Mutating a minibinder against an XRE-family transcriptional regulator

The target was a transcriptional regulator with an XRE-family HTH domain, from Actinomycetes.

Target sequence: MDPDACARLRAARVAAKLSLREVSRRVGISASMLSQIENGRAQPSVATLYALVSTLSLSLDELLSGTPSRGNRPVNPVVTADDRATLVMDTGVTWERLTPGPDPMVDALLVTYPPGSSSSSGGGSMSHAGREYGFLLSGRLTVHLGFDTFVIEAGSSVSFDSAIPHAYVNEGTEPARGLWHVVGRSVSPSLDAQSAPAFPGWISSESDDRPERSG

Starting binder sequence: MSEELRRKVYYLTIRIEGGDVIVEARRGEEAKRYEELEELLRKLAELLRKIAKKSVEGARETALAYGLYFRELLKVKVTVLEGPNELAIFFEVQ

Predicted complex (target, then binder):
């Protein structure tokens, strides 16, 4: 990630008076991984990034607002490819901001999923506030949405409530590129995890029929 | 969480035992019956077993996402307990 974005994540955590351990627990990553993300040594997944900004009460625009203080309001409504603020995430997934400056009401993104990439390490799902609208320009993309799976190809669109668990995976051999808008992303709720005491019920006896291991 | 509370809730667990990943969804004997939640937890357990074959972390992420979603969708209270080899999500019907 851009060094300024990393610094903004750390600053937000410190301002919220949250430790590495507490944020990492809420987000579902190790404290070591969170430290690496904060110092630019590792890239988050899309799912992790959404969880981080929700936990820290940031928006994506705030994270990407690494534009130098040009200060004032020289507003150019046109954003060229050379001007797009860019986040690079794990597996090579990229987000390029399409708006000329911060917009707390919408994240408008050019997204790129290289072959084999996904929105979450290990194929998990994410949930966040807002409603999202995607239009695929090239390639194809597998969309897991709730309990359903769809494959979309160039020229197809998809829209849904982002609170529904969802994930994106490029199972093809070409990059998948598209336009994504997430509207109404003000606050995403999160779940707190607690350390479990030992419970006999779910760590009790091994069953009589142990499944074969899988790898 | 006490054994009495568990008897009063639905719960879903992901547990690692001997290199195997075991996913279970259960209703406590005294839990107020909520058929929609029960059906959704069964479907979630099936999904998590498929994901866990590739990645335990992916299954964990998915379980947490659905916990959050079901809390809002079904208006149930959700509690998460996580240990070194297990994740448990409890759903309290009001």
């Amino acid at each position: 990630m851009d060094p300024d974005a990393c610094a903004r994540l750390r600053a937000a955590r410190v301002a919220a008076k949250l430790s590495l351990r507490e944020v990492s627990r809420r987000v579902g990553i190790s404290a070591s991984m969170l430290s690496q993300i904060e110092n630019g040594r590792a890239q988050p997944s899309v799912a992790t990034l959404y969880a981080l900004v929700s936990t820290l009460s940031l928006s994506l625009d705030e994270l990407l607002s690494g534009t130098p203080s040009r200060g004032n309001r020289p507003v150019n409504p046109v954003v060229t490819a050379d001007d797009r603020a860019t986040l690079v995430m794990d597996t090579g997934v990229t987000w390029e901001r399409l708006t000329p400056g911060p917009d707390p009401m919408v994240d408008a993104l050019l997204v790129t999923y290289p072959p084999g990439s996904s929105s979450s390490s290990g194929g998990g799902s994410m949930s966040h506030a807002g409603r999202e609208y995607g239009f695929l320009l090239s390639g194809r993309l597998t969309v897991h949405l709730g309990f359903d799976t769809f494959v979309i190809e160039a020229g197809s669109s998809v829209s849904f409530d982002s609170a529904i668990p969802h994930a994106y995976v490029n199972e093809g051999t070409e990059p998948a590129r598209g336009l994504w808008h997430v509207v109404g992303r003000s606050v995403s709720p999160s779940l707190d995890a607690q350390s479990a005491p030992a419970f006999p019920g779910w760590i009790s006896s091994e069953s009589d029929d142990r499944p074969e291991r899988s790898g | 969480m006490s054994e009495e509370l568990r008897r009063k809730v639905y719960y879903l667990t992901i547990r690692i035992e001997g290199g195997d990943v075991i996913v279970e969804a259960r209703r406590g004997e005294e839990a107020k019956r909520y058929e929609e939640l029960e059906e959704l937890l069964r479907k979630l357990a099936e999904l998590l077993r498929k994901i866990a074959k590739k990645s335990v972390e992916g299954a964990r992420e998915t379980a947490l996402a659905y916990g959050l979603y079901f809390r809002e969708l079904l208006k149930v209270k959700v509690t998460v307990l996580e240990g070194p080899n297990e994740l448990a999500i409890f759903f309290e019907v009001q």

All structures and effects described here came from computational prediction, and none was measured.

The first trial, Ala65Lys in the binder's third helix, was predicted to be severely damaging. Alanine had sat against the target's Met126 and Pro165, whereas the lysine variant could not be placed reliably. A long, charged side chain probably had no room against that nonpolar surface.

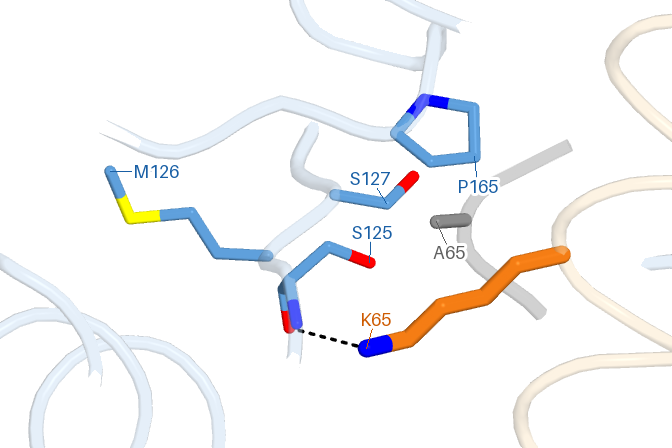
Ala65Lys near target Met126 and Pro165, with the old side chain gray, the new one orange and target residues blue. These views use one predicted model apiece and draw its polar contacts as dashes; a bond that most other predictions lack is treated as absent in the text.

Leu68Ile, a turn further along, was predicted to be tolerated. Leucine had rested on the target's Ser190 and Leu191, while isoleucine only grazed Ser127 as the binder shifted. The original packing therefore seemed dispensable.

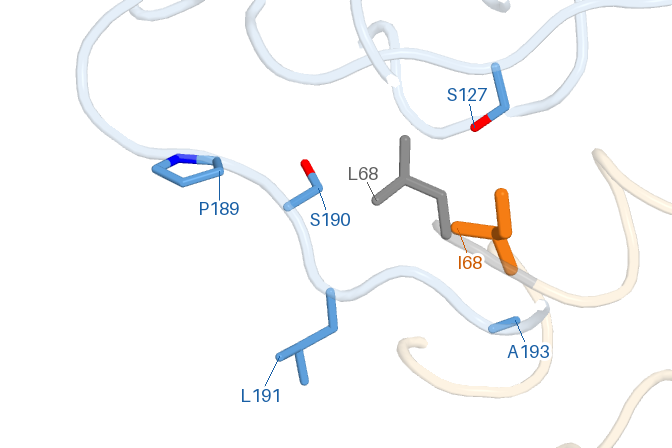
Leu68Ile with target Ser127, Ser190 and Leu191.

Asp20Lys with Leu68Arg made no appreciable difference to the calculation. Binder position 20, in the second strand, had no persistent target contact with either charge. Arg68 gave up the target's Ser190 and Leu191 and merely brushed Ser127, suggesting that this position could take even a charged side chain.

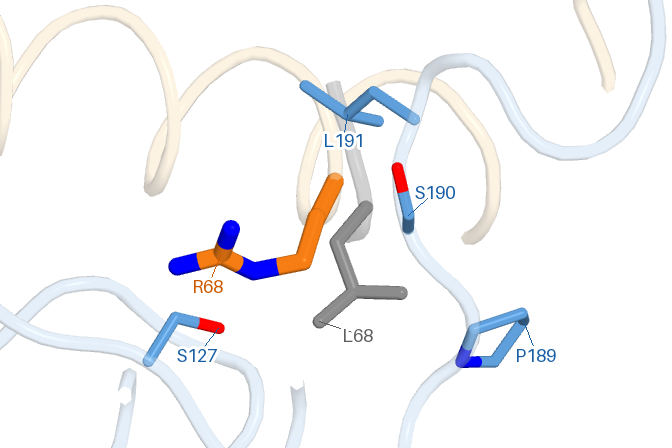
Leu68Arg beside target Ser127, Pro189, Ser190 and Leu191.

Glu61Phe with Glu86Leu underperformed in silico. In the third helix, Phe61 traded a hydrogen bond to the target's Ser120 for packing against Val27, Thr48 and Ala51. In the fourth strand, Leu86 lost the glutamate's contact with target Trp202, and the binder's Arg60 also left target Gly28. The added hydrophobic packing apparently did not compensate, though neither mutation was tested alone.

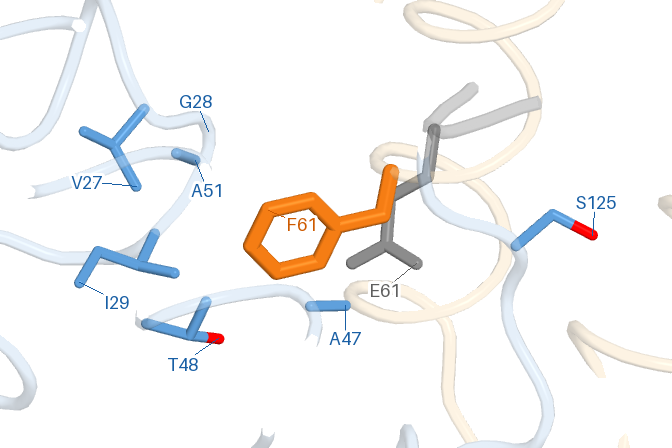
Glu61Phe among target Val27, Gly28, Thr48 and Ala51.

Leu44Tyr with Thr62His was strongly disfavored by the calculation. Leu44, in the second helix, had leaned on the target's Phe147, and Thr62, in the third, had hydrogen-bonded to the backbone of target Ser125. No dependable binding arrangement emerged, and either larger ring could have crowded its site.

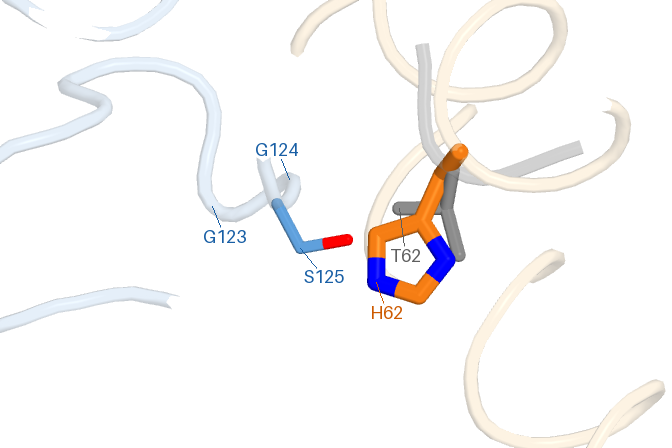
Thr62His next to target Gly123, Gly124 and Ser125.

Gly58Ala, early in the third helix, was predicted to be neutral. Glycine had skimmed the target's Ser121, Gly122 and Gly124, and alanine lightly touched Gly28 and Gly124. The binder shifted, losing some contacts but bringing its Glu57 onto target Gly28 and Ile29, so a small adjustment seemed enough to accommodate the methyl group.

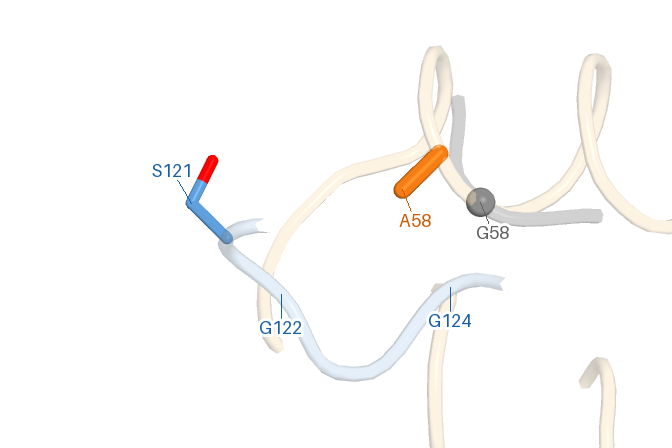
Gly58Ala alongside target Ser121, Gly122 and Gly124.

The Tyr69Ala variant was expected to be a much weaker binder. Tyrosine had reached from the third helix across the target's Ile164 and Pro165, but alanine retained only Pro165, and the binder's Arg60 came away from target Gly28. A broad ring suits such a nonpolar patch, and its loss probably removed an anchor.

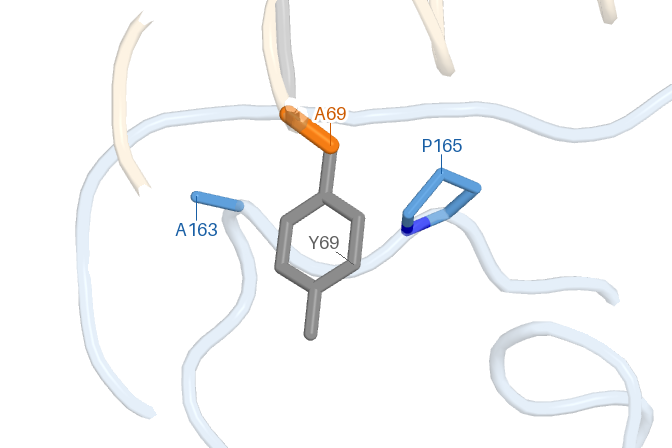
Tyr69Ala near target Ala163 and Pro165, with the old binder laid onto the new pose.

Ala88Gly, in the fourth strand, left the prediction essentially unchanged. Removing the methyl group ended its contact with the target's Trp202, and the binder's Met1 and Leu81 slipped off target Phe199. These contacts appeared to contribute little.

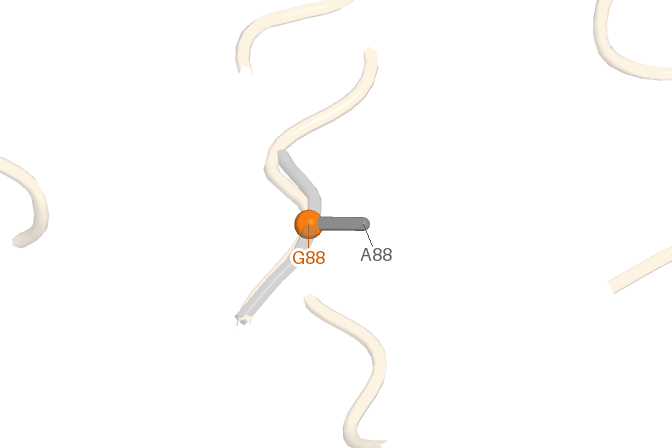
Ala88Gly with the old binder laid onto the new pose and no target residue close enough to draw.

Ser55Asn with Leu68Arg was disfavored by the calculation. Asn55, in the loop before the third helix, stayed against the target's Gly122 and added a hydrogen bond to the Ser121 backbone. Arg68 lay along target Pro189, Ser190 and Leu191, while the binder's Met1 and Arg60 lost their contacts. Since Arg68 had been tolerated earlier, suspicion fell on Asn55 or the combination, despite the new bond.

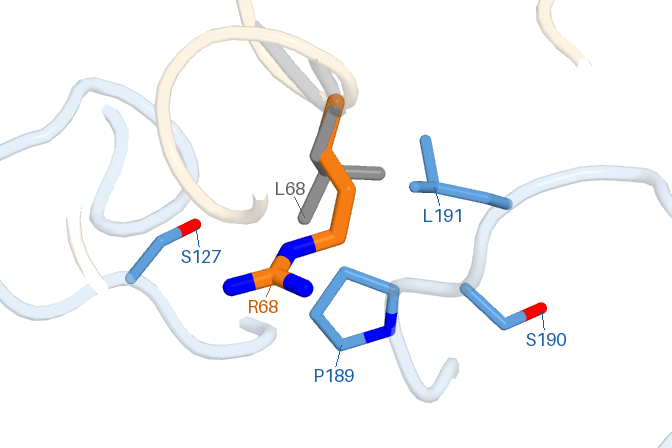
Leu68Arg by target Pro189, Ser190 and Leu191, with the old binder laid onto the new pose.

Met1Tyr with Ser2Trp, at the binder's N-terminus, was predicted to be damaging. Methionine had packed against the target's Phe199 and serine had just reached it, but neither new ring settled on the target. Binder Arg60 and Glu86 also lost contacts, so the cost may have come from the broader rearrangement.

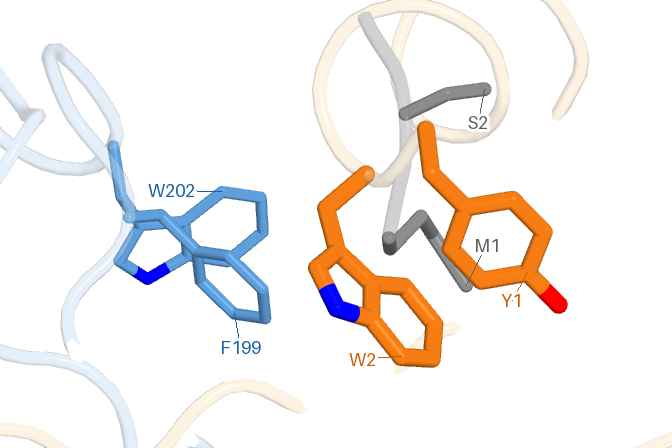
Met1Tyr and Ser2Trp with target Phe199 and Trp202, the old binder laid onto the new pose.

Leu40Asn with Leu68Arg performed about as well in silico as the best design so far, still the starting sequence. In the second helix, Asn40 kept only a trace of leucine's packing on the target's Phe147, and Arg68 again just grazed target Ser127. Leu40 thus seemed peripheral to the group of residues around Phe147.

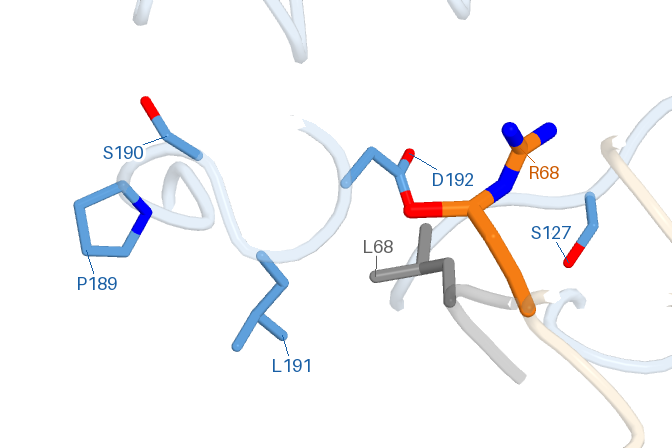
Leu68Arg with target Ser127, Ser190, Leu191 and Asp192.

Lys53Phe with Tyr66Leu underperformed badly in silico. Lys53, in the second helix, had made no lasting target contact. Tyr66, in the third, had packed against the target's Gly146, Phe147 and Pro165 while hydrogen-bonding to the Gly146 backbone. The variant had no convincing placement. Losing both ring and hydroxyl was the likelier cause, although Phe53 could not be excluded.

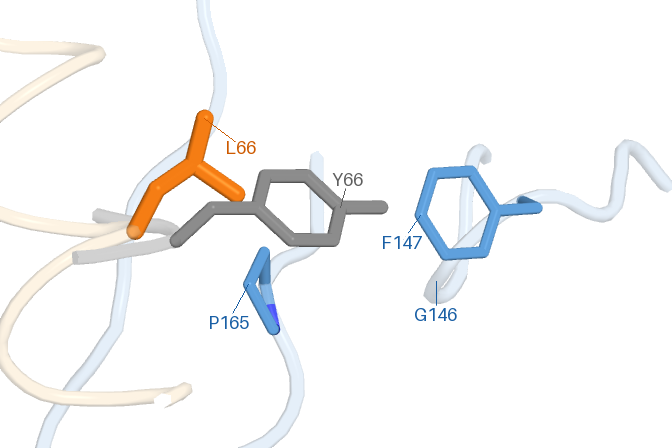
Tyr66Leu near target Gly146, Phe147 and Pro165, with the variant laid onto the earlier design's pose.

The calculation heavily disfavored Glu57Thr with Gly58Arg. Glu57 had only brushed the target's Gly28, and Gly58 had lain beside its Ser121 to Gly124 loop. The new complex could not be modelled with confidence. Arginine may have overfilled a space that accepted alanine, but threonine, a poorer helix former than glutamate, may also have contributed.

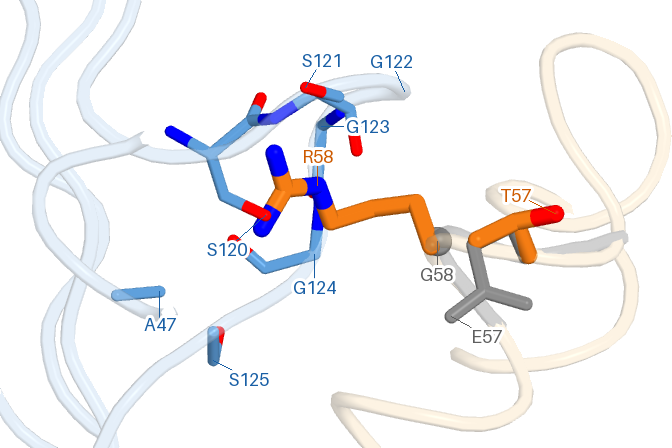
Glu57Thr and Gly58Arg by target Ala47 and Ser120 to Ser125, with the variant laid onto the earlier design's pose.

Glu61Gln with Leu81Glu was predicted to be highly advantageous and became the best design so far. Gln61 exchanged the hydrogen bond to target Ser120 for bonds to Thr48 and the Val27 backbone, and packed against Gly28. Unlike glutamate, glutamine can donate as well as accept hydrogen bonds, which plausibly suited this site. In the third strand, Glu81 kept the target's Phe199 but lost leucine's contacts with Gln194 and Ala196. The binder also resettled, bringing its Ile51 and Lys54 onto target Gly122 and its Glu86 and Ala88 off Trp202. Neither mutation could be credited separately.

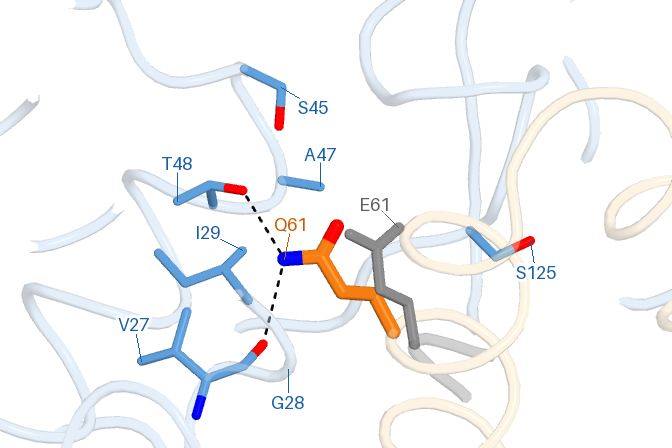
Glu61Gln among target Val27, Gly28, Ile29 and Thr48.

Arg60Tyr, added to that double mutant in the third helix, outperformed it in silico and was carried forward. Arginine had lain against the target's Gly28 and Trp202, whereas tyrosine made no consistent target contact. The binder shifted again, but the contacts did not explain the gain.

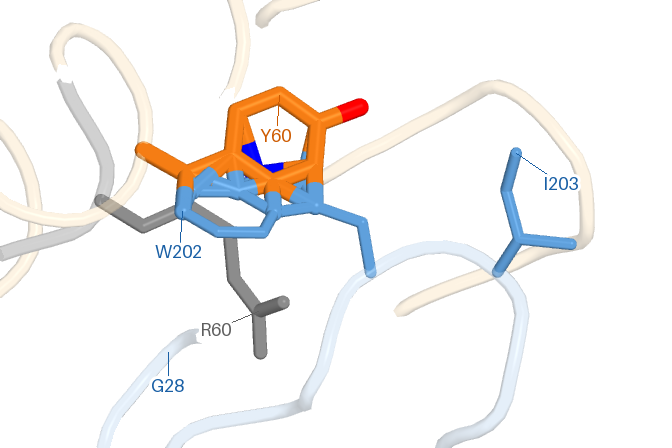
Arg60Tyr with target Gly28, Trp202 and Ile203.

With Leu64Lys and Arg71Lys, both in the third helix, the design was expected to be a weaker binder than the best design so far. Leu64 had lightly touched the target's Arg26, Val27 and Gly28, while Lys64 hydrogen-bonded to the Arg25 backbone and packed against Trp202. Lys71 lost arginine's faint contact with target Ser190. A positive charge near two target arginines may have been unfavorable, but the mutations were not separated.

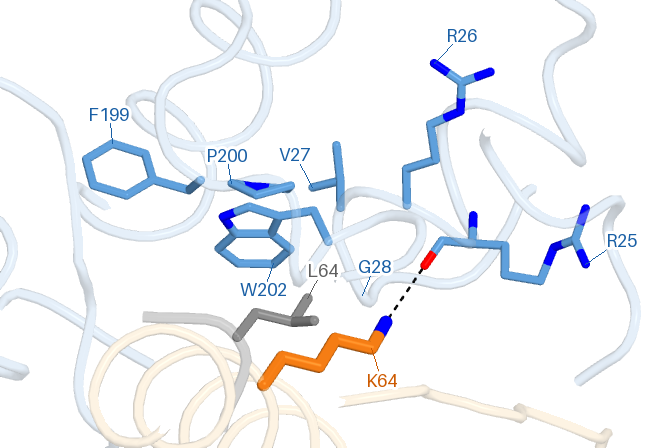
Leu64Lys near target Arg25, Arg26, Phe199 and Trp202.

The best design overall carried Arg60Tyr, Glu61Gln and Leu81Glu. It far outperformed the starting binder in silico, with a confidently modelled interface.

Final binder sequence: MSEELRRKVYYLTIRIEGGDVIVEARRGEEAKRYEELEELLRKLAELLRKIAKKSVEGAYQTALAYGLYFRELLKVKVTVEEGPNELAIFFEVQ

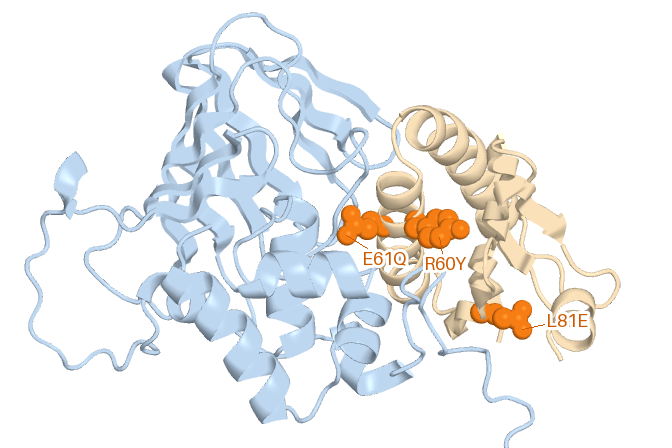
The whole final complex, with the target pale blue, the binder pale orange and side chains that differ from the start as orange spheres.

Against this target, the predictions favored an interface built on the binder's third helix, supported by its second. Tyrosines at binder positions 66 and 69 covered the target's Gly146, Phe147 and Ala163 to Pro165, with the evidence clearest for keeping the ring at 69. The binder's Leu44, Leu47, Phe70 and the aliphatic stem of Lys43 surrounded target Phe147. The favored design also kept small side chains at binder positions 58 and 65, threonine at 62 to bond with the target's Ser125 backbone, and glutamine at 61 to bond with target Val27 and Thr48. Tyrosine was preferred to arginine at 60, for unclear reasons.

Binder positions 40, 68 and 88 appeared forgiving, and the final design did without steady packing on target Trp202. The predictions argued against lysine at binder position 65 and, less certainly because the mutations came in pairs, against bulkier residues at 44, 58 and 62, phenylalanine at 61 or leucine at 66. An extra hydrogen bond or hydrophobic contact did not by itself ensure a better prediction.